# Mutating a nanobody against an arthropod CRAL-TRIO domain-containing protein

A lone tryptophan marked the binding site on this arthropod CRAL-TRIO domain-containing protein, sitting in a helix rich in leucine and alanine. Other helices and partly charged loops completed the surface.

Target sequence: MANESIARLRQMFEDEIANNADLYHSIDIERVRTEDWQVKRFLLDQPDMDEKKAFDNLCKALQWKKSFGVHDRTDQSFPKEFWELNSVEIYGRDNENRIIQWELYRNQRTFPELNDITRQFISHCLERVDRTAGEDGFIIITDSNGAGLANVDMDVARYKISIIDYYPGGLRGQYVIDLPWLLNAAFKIILSFMSERLKKIVSTMKSNELSKCVDSKFIPVCLGGTREKNAFPNDLIPLDQHSSLNLSEQFLDRFYKLHKLPRPRKM

Starting nanobody, numbered sequentially rather than by an antibody scheme: QLQLVESGGGLVQAGGSLRLSCTASGSTPPVGWFRQGPGKEREFVAYILGYRGSTYYADSVKGRFTISRDNAKNTLYLQMNSLKSEDTAVYYCAAADEDNGGKPVWGKGTRVTVSS

The structures and effects on binding described here were a prediction model's plausible guesses, and none was measured.

At the start, binder Phe34, Arg42, Phe44, Tyr47 and Trp106 covered the target helix carrying Trp181, Leu182 and Ile189. Binder Val31 and Ala96 met target Leu149 and Ala150, respectively.

## Design 1: p.Gly102Trp/p.Pro104Asp

With p.Gly102Trp/p.Pro104Asp, the nanobody was predicted to bind better, and both mutations were carried forward. Binder Gly102 had only grazed target Gly148, whereas tryptophan reached target Arg109, Ala150 and Leu258. Binder Asp104 kept proline's contact with target Leu182, added Gly148 and Leu149, and hydrogen-bonded to the Leu149 backbone. The salt bridge from binder Arg52 to target Asp155 was lost. This design alone could not apportion the gain.

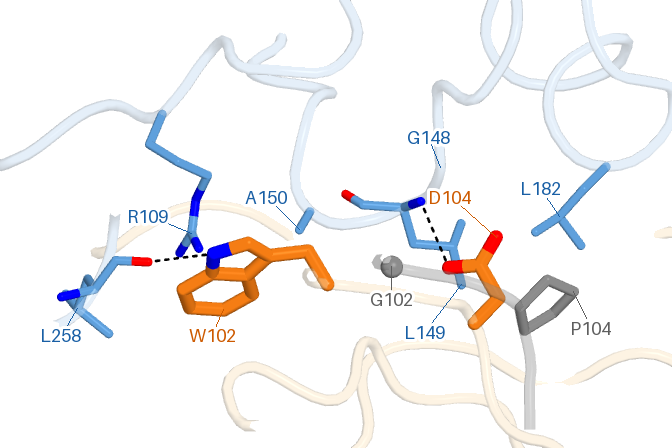
The p.Gly102Trp/p.Pro104Asp mutations, with old side chains in gray, new ones in orange, and target residues including Arg109, Leu149 and Leu258 in blue. Only one of the repeated predictions is pictured each time, with dashes for its possible hydrogen bonds; the text follows the consensus of the predictions, so the two can differ.

## Design 2: p.Gly50Phe

Predicted affinity was far lower with p.Gly50Phe, which was dropped. Neither residue held a steady target contact, but binder Arg52 now lay near target Arg119. Repulsion between these positive charges, or strain from replacing a flexible glycine, may have contributed.

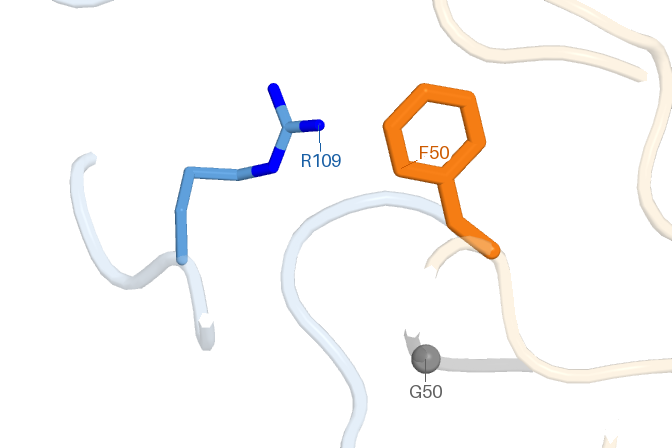
The p.Gly50Phe mutation near target Arg109, with the old binder laid onto the new pose.

## Design 3: p.Asp104Gly

The p.Asp104Gly mutation brought a predicted loss, so aspartate stayed. Glycine gave up the contacts with target Gly148, Leu149 and Leu182, including the backbone hydrogen bond. Binder Trp102 also lost its partners, suggesting that aspartate helped position the whole loop.

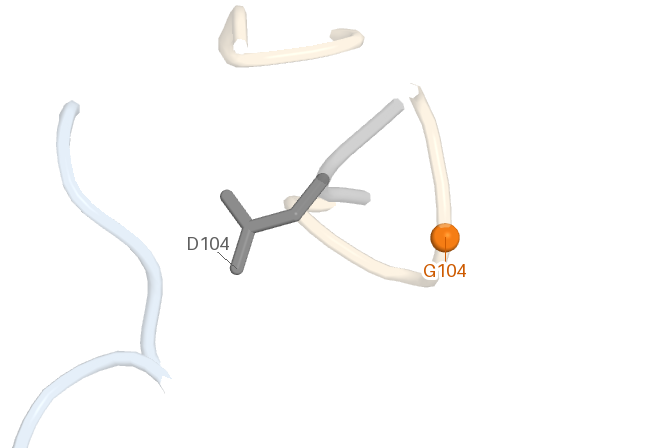
The p.Asp104Gly mutation, with the old binder laid onto the new pose.

## Design 4: p.Ala96Leu

The p.Ala96Leu design was predicted to bind worse and was set aside. Alanine had touched target Ala150, and leucine extended to Gly148 and Leu149 as well. The added contacts did not explain the loss, although space here may have been tight.

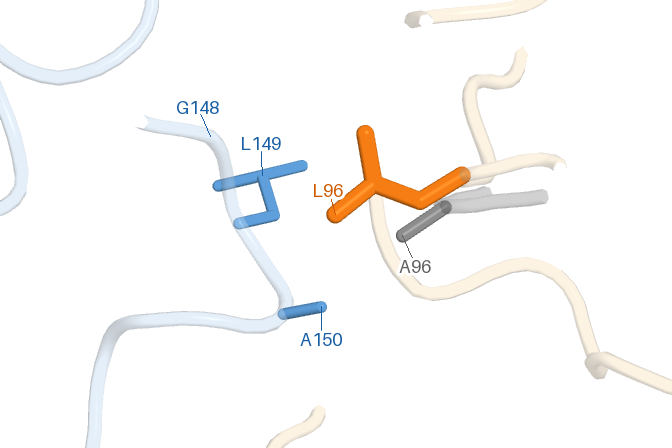
The p.Ala96Leu mutation beside target Gly148, Leu149 and Ala150.

## Design 5: p.Asp104Ile

By the model, p.Asp104Ile made binding far less likely, and it was discarded. Isoleucine still rested against target Leu149 and Leu182 but lost Gly148 and the hydrogen bond to Leu149. Hydrophobic contact apparently could not replace a polar group that engaged the target backbone.

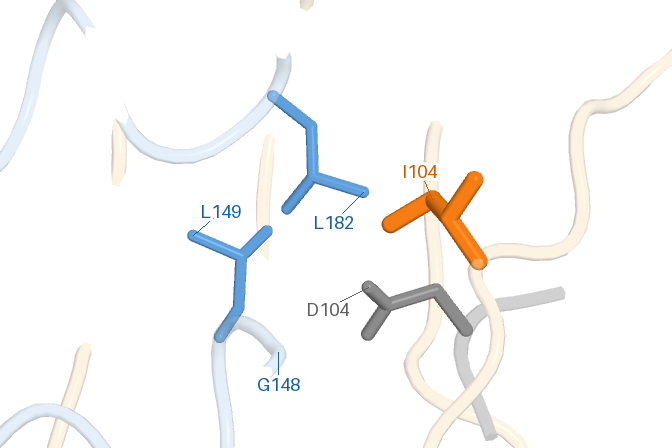
The p.Asp104Ile mutation with target Gly148, Leu149 and Leu182.

## Design 6: p.Tyr51Asn/p.Asp104Lys

The pair p.Tyr51Asn/p.Asp104Lys gave a large predicted loss and was not kept. Binder Asn51 preserved tyrosine's contact with target Pro112 and hydrogen bond to Asn115, adding a bond to Thr110. Binder Lys104 held none of aspartate's contacts, and Trp102 parted from target Arg109 and Leu258. Lysine looked the likelier cause, though neither mutation was tested alone.

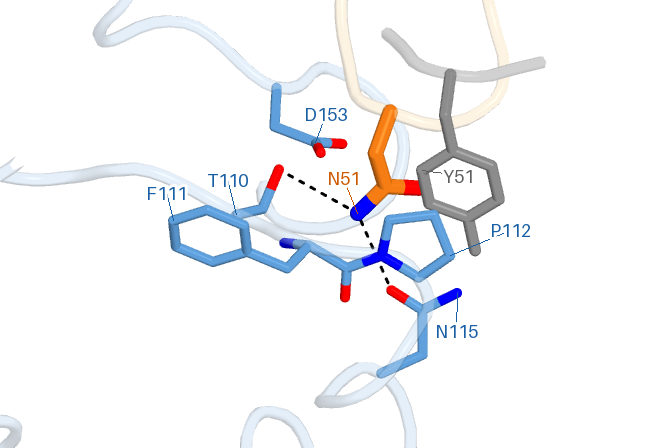
The p.Tyr51Asn mutation among target residues including Thr110, Pro112 and Asn115.

## Design 7: p.Tyr47Leu

With p.Tyr47Leu, predicted affinity was lower, so tyrosine remained. It had lain against target Leu149, Ala186 and Ile189 and hydrogen-bonded to the Leu182 backbone. Leucine merely brushed target Leu149, probably because it lacked the ring's reach, and it had no hydroxyl to offer.

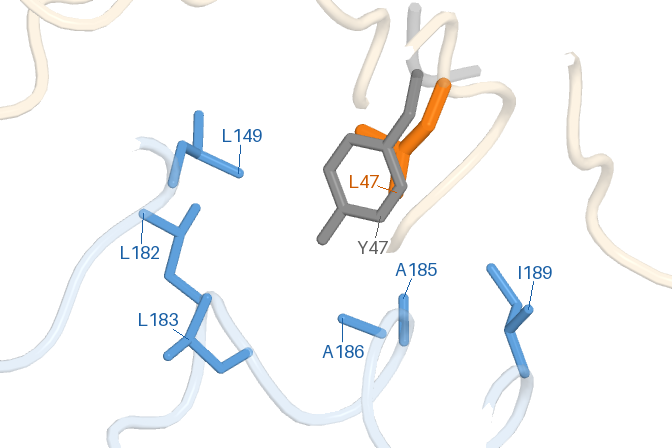
The p.Tyr47Leu mutation facing target residues including Leu149, Leu182, Ala186 and Ile189.

## Design 8: p.Ala96Ile/p.Glu98Tyr

The p.Ala96Ile/p.Glu98Tyr design was predicted to bind worse than the best design so far and was dropped. Binder Ile96 added target Leu149 to the existing Ala150 contact, while Tyr98, like glutamate, only skimmed target Leu258. The result fitted a preference for a small residue at binder position 96, without isolating it.

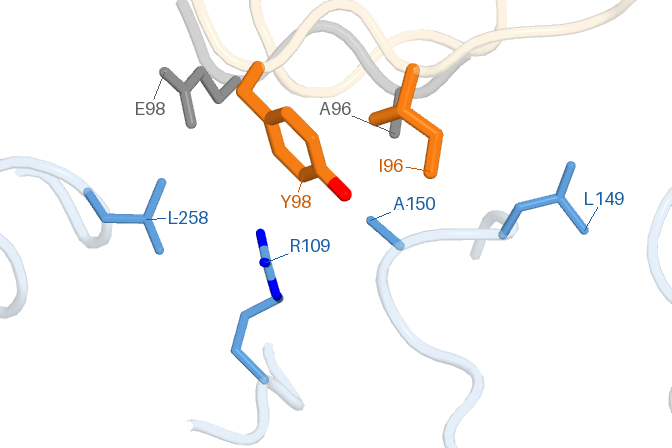
The p.Ala96Ile/p.Glu98Tyr mutations with target Arg109, Leu149, Ala150 and Leu258.

## Design 9: p.Val31Ala

Predicted affinity was higher with p.Val31Ala, making this the best design so far. Alanine kept valine's contact with target Leu149. Binder Phe34 gained target Trp181, while binder Tyr47 gained target Ala185 and a hydrogen bond to the Ala186 backbone. The smaller side chain may have let the nanobody settle closer to that helix.

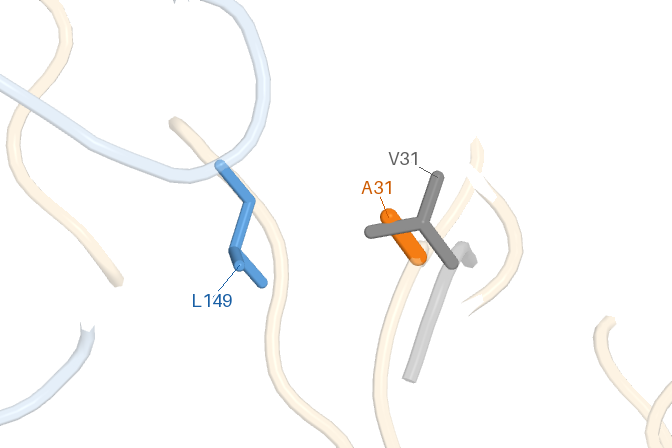
The p.Val31Ala mutation beside target Leu149.

## Design 10: p.Tyr51Arg/p.Asp104Gly

Combining p.Tyr51Arg/p.Asp104Gly made binding far less likely by the model, and neither was retained. Binder Tyr51 had spanned target Thr110, Phe111 and Pro112 and hydrogen-bonded to Asn115, but arginine kept only Pro112. Binder Gly104 lost target Leu182, and binder Trp102 left target Arg109 and Ala150, echoing design 3. Both mutations plausibly contributed.

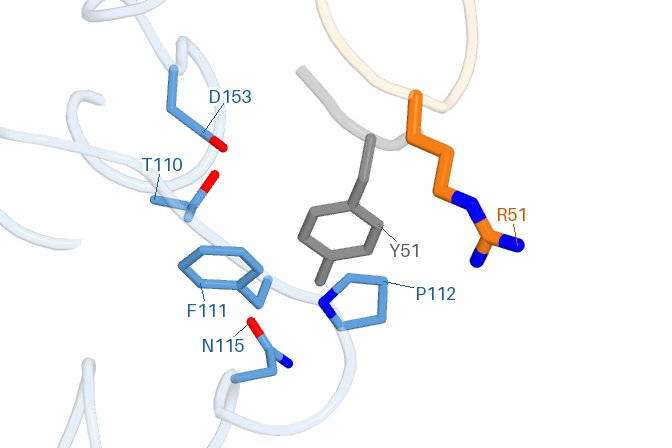
The p.Tyr51Arg mutation among target residues including Thr110, Phe111, Pro112 and Asn115.

## Design 11: p.Gly32Lys

The p.Gly32Lys design was predicted to bind far worse and was discarded. Glycine had made only glancing contact with target Leu149. With lysine, the model could not place the nanobody reliably, so a lack of room for the long, charged side chain remained a guess.

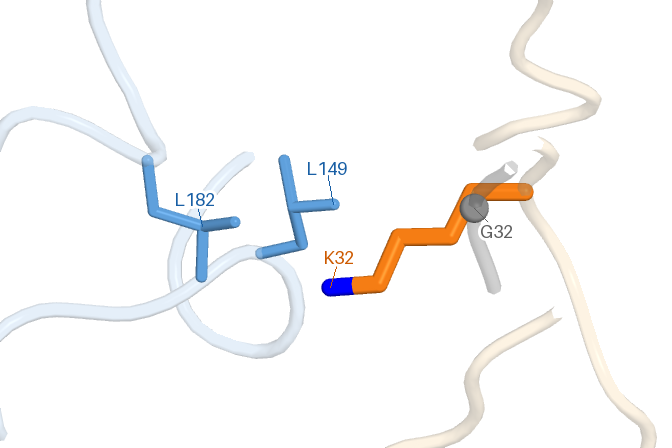
The p.Gly32Lys mutation with target Leu149 and Leu182.

## Design 12: p.Trp102Tyr

The p.Trp102Tyr mutation brought a predicted gain and was carried forward. Tyrosine kept the contacts with target Arg109 and Ala150 and exchanged tryptophan's packing against Leu258 for a hydrogen bond to its backbone. Binder Asp104 also regained target Gly148 and Leu149. A smaller ring with a hydroxyl seemed to suit this partly polar spot.

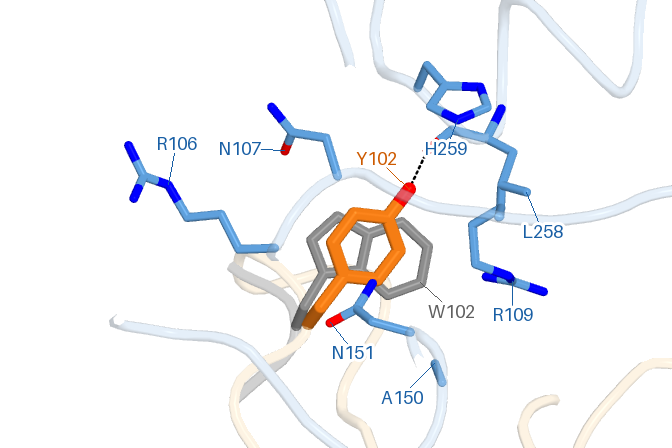
The p.Trp102Tyr mutation among target residues including Arg109, Ala150 and Leu258.

## Design 13: p.Asp99Ser

Predicted affinity was essentially unchanged by p.Asp99Ser, so aspartate stayed. The backbone hydrogen bond from binder Asp99 to target Lys260 disappeared, and serine found no lasting partner. Binder Glu98 lost its salt bridge to target Arg109, and binder Tyr102 its bond to target Leu258. These links may have mattered little, which cautioned against crediting the previous gain to a hydrogen bond alone.

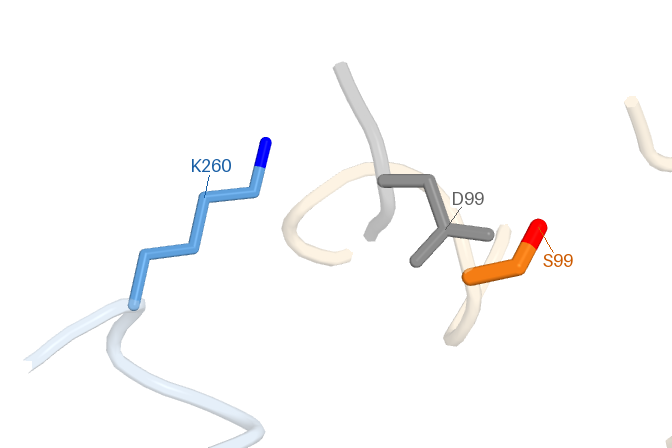
The p.Asp99Ser mutation beside target Lys260.

## Design 14: p.Leu49Phe/p.Gly50Phe

With p.Leu49Phe/p.Gly50Phe, the nanobody was predicted to bind worse, and the pair was dropped. Binder Phe49 kept target Val152 but traded Leu149 for Met154. Binder Phe50 leaned on target Arg109, whereas glycine had just grazed target Val152. The new contacts apparently did not repay the cost of accommodating both rings.

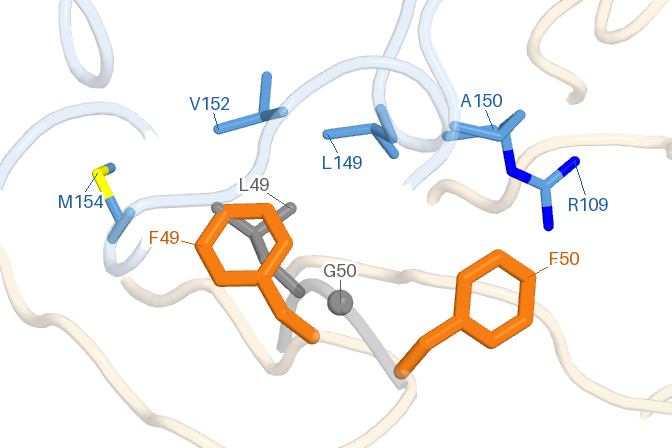
The p.Leu49Phe/p.Gly50Phe mutations with target residues including Arg109, Leu149, Val152 and Met154.

## Design 15: p.Leu49Phe

On its own, p.Leu49Phe lowered predicted affinity and was set aside. Phenylalanine kept leucine's contacts with target Leu149 and Val152 and added Met154 and Ala186. The contacts left the loss unexplained, though a rigid ring may have fitted this hydrophobic patch less comfortably.

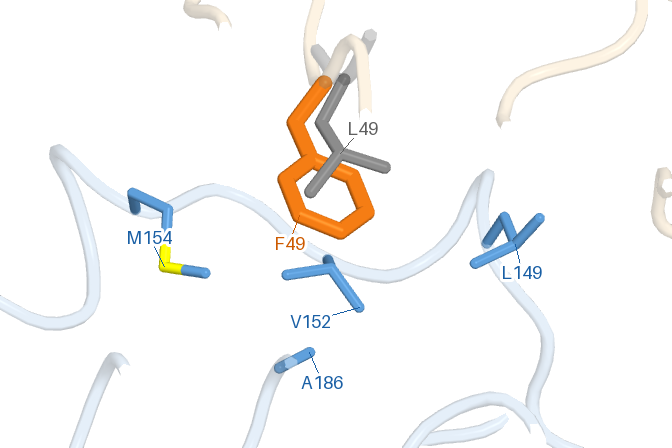
The p.Leu49Phe mutation with target Leu149, Val152, Met154 and Ala186.

## Design 16: p.Asp104Asn

The p.Asp104Asn design was less likely to bind, by the model, and was not kept. Asparagine still touched target Leu182 but left Gly148 and Leu149, hydrogen-bonding to the Ala147 backbone instead. Binder Ala96 lost target Ala150. Because asparagine and aspartate are similar in size, the carboxylate itself probably mattered.

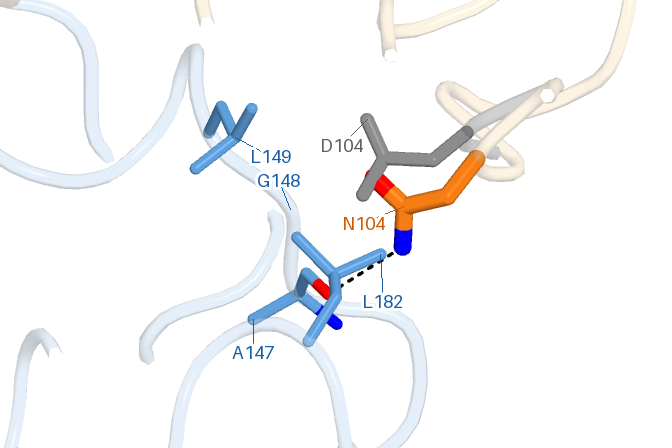
The p.Asp104Asn mutation with target Ala147, Gly148, Leu149 and Leu182.

## Design 17: p.Leu49Phe/p.Gly101Asp

The pair p.Leu49Phe/p.Gly101Asp gave a predicted loss and was discarded. Binder Phe49 again added target Met154, and binder Asp101 turned glycine's faint contact with target Lys260 into a salt bridge. Binder Asp104 lost its packing against target Leu149. Any benefit from the bridge seemed too small to offset the phenylalanine.

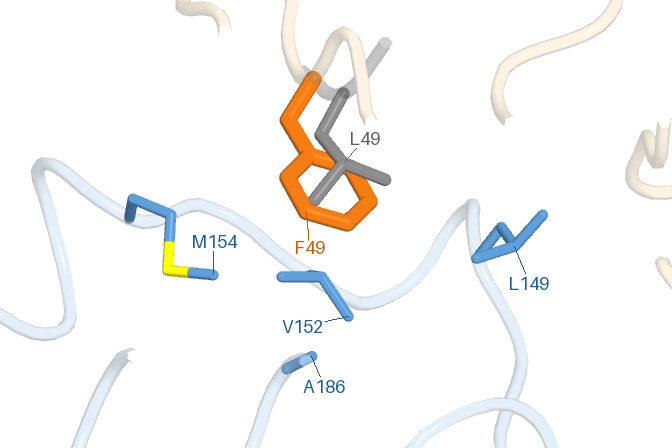
The p.Leu49Phe mutation beside target Leu149, Val152, Met154 and Ala186.

## The resulting nanobody

Design 12 was the best overall. It differed from the start by p.Val31Ala/p.Gly102Tyr/p.Pro104Asp and was predicted to bind far better, with a confidently modelled interface.

Final sequence: QLQLVESGGGLVQAGGSLRLSCTASGSTPPAGWFRQGPGKEREFVAYILGYRGSTYYADSVKGRFTISRDNAKNTLYLQMNSLKSEDTAVYYCAAADEDNGYKDVWGKGTRVTVSS

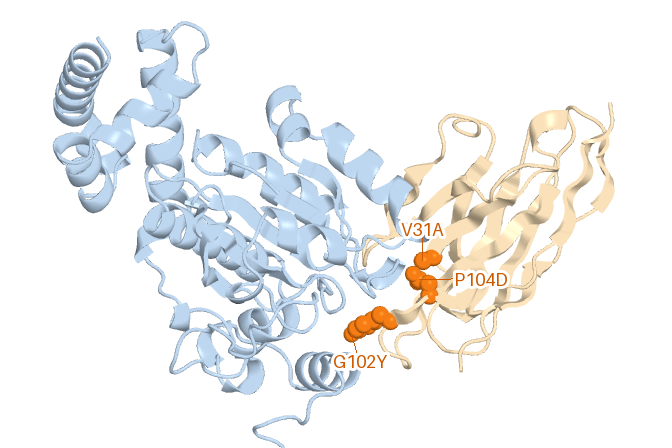
The final complex, with the target in pale blue, the binder in pale orange and the side chains that differed from the start as orange spheres.

## What this target wanted from a binder

The predictions favored an aromatic face over the target helix from Trp181 to Ile189, supplied by binder Phe34, Phe44, Tyr47, Tyr56 and Trp106. Of these, only Tyr47 was varied, and leucine did not replace it well. Around target Leu149 and Ala150, they favored small binder residues at 31, 32 and 96, leucine at 49, tyrosine at 102, and an aspartate at 104 that engaged the target backbone. Binder Tyr51 covered the target loop from Thr110 to Pro112, though it was never mutated alone.

The predictions disfavored every tested replacement of binder Asp104, lysine at 32, and extra bulk at 49, 50 or 96, even when it added contacts.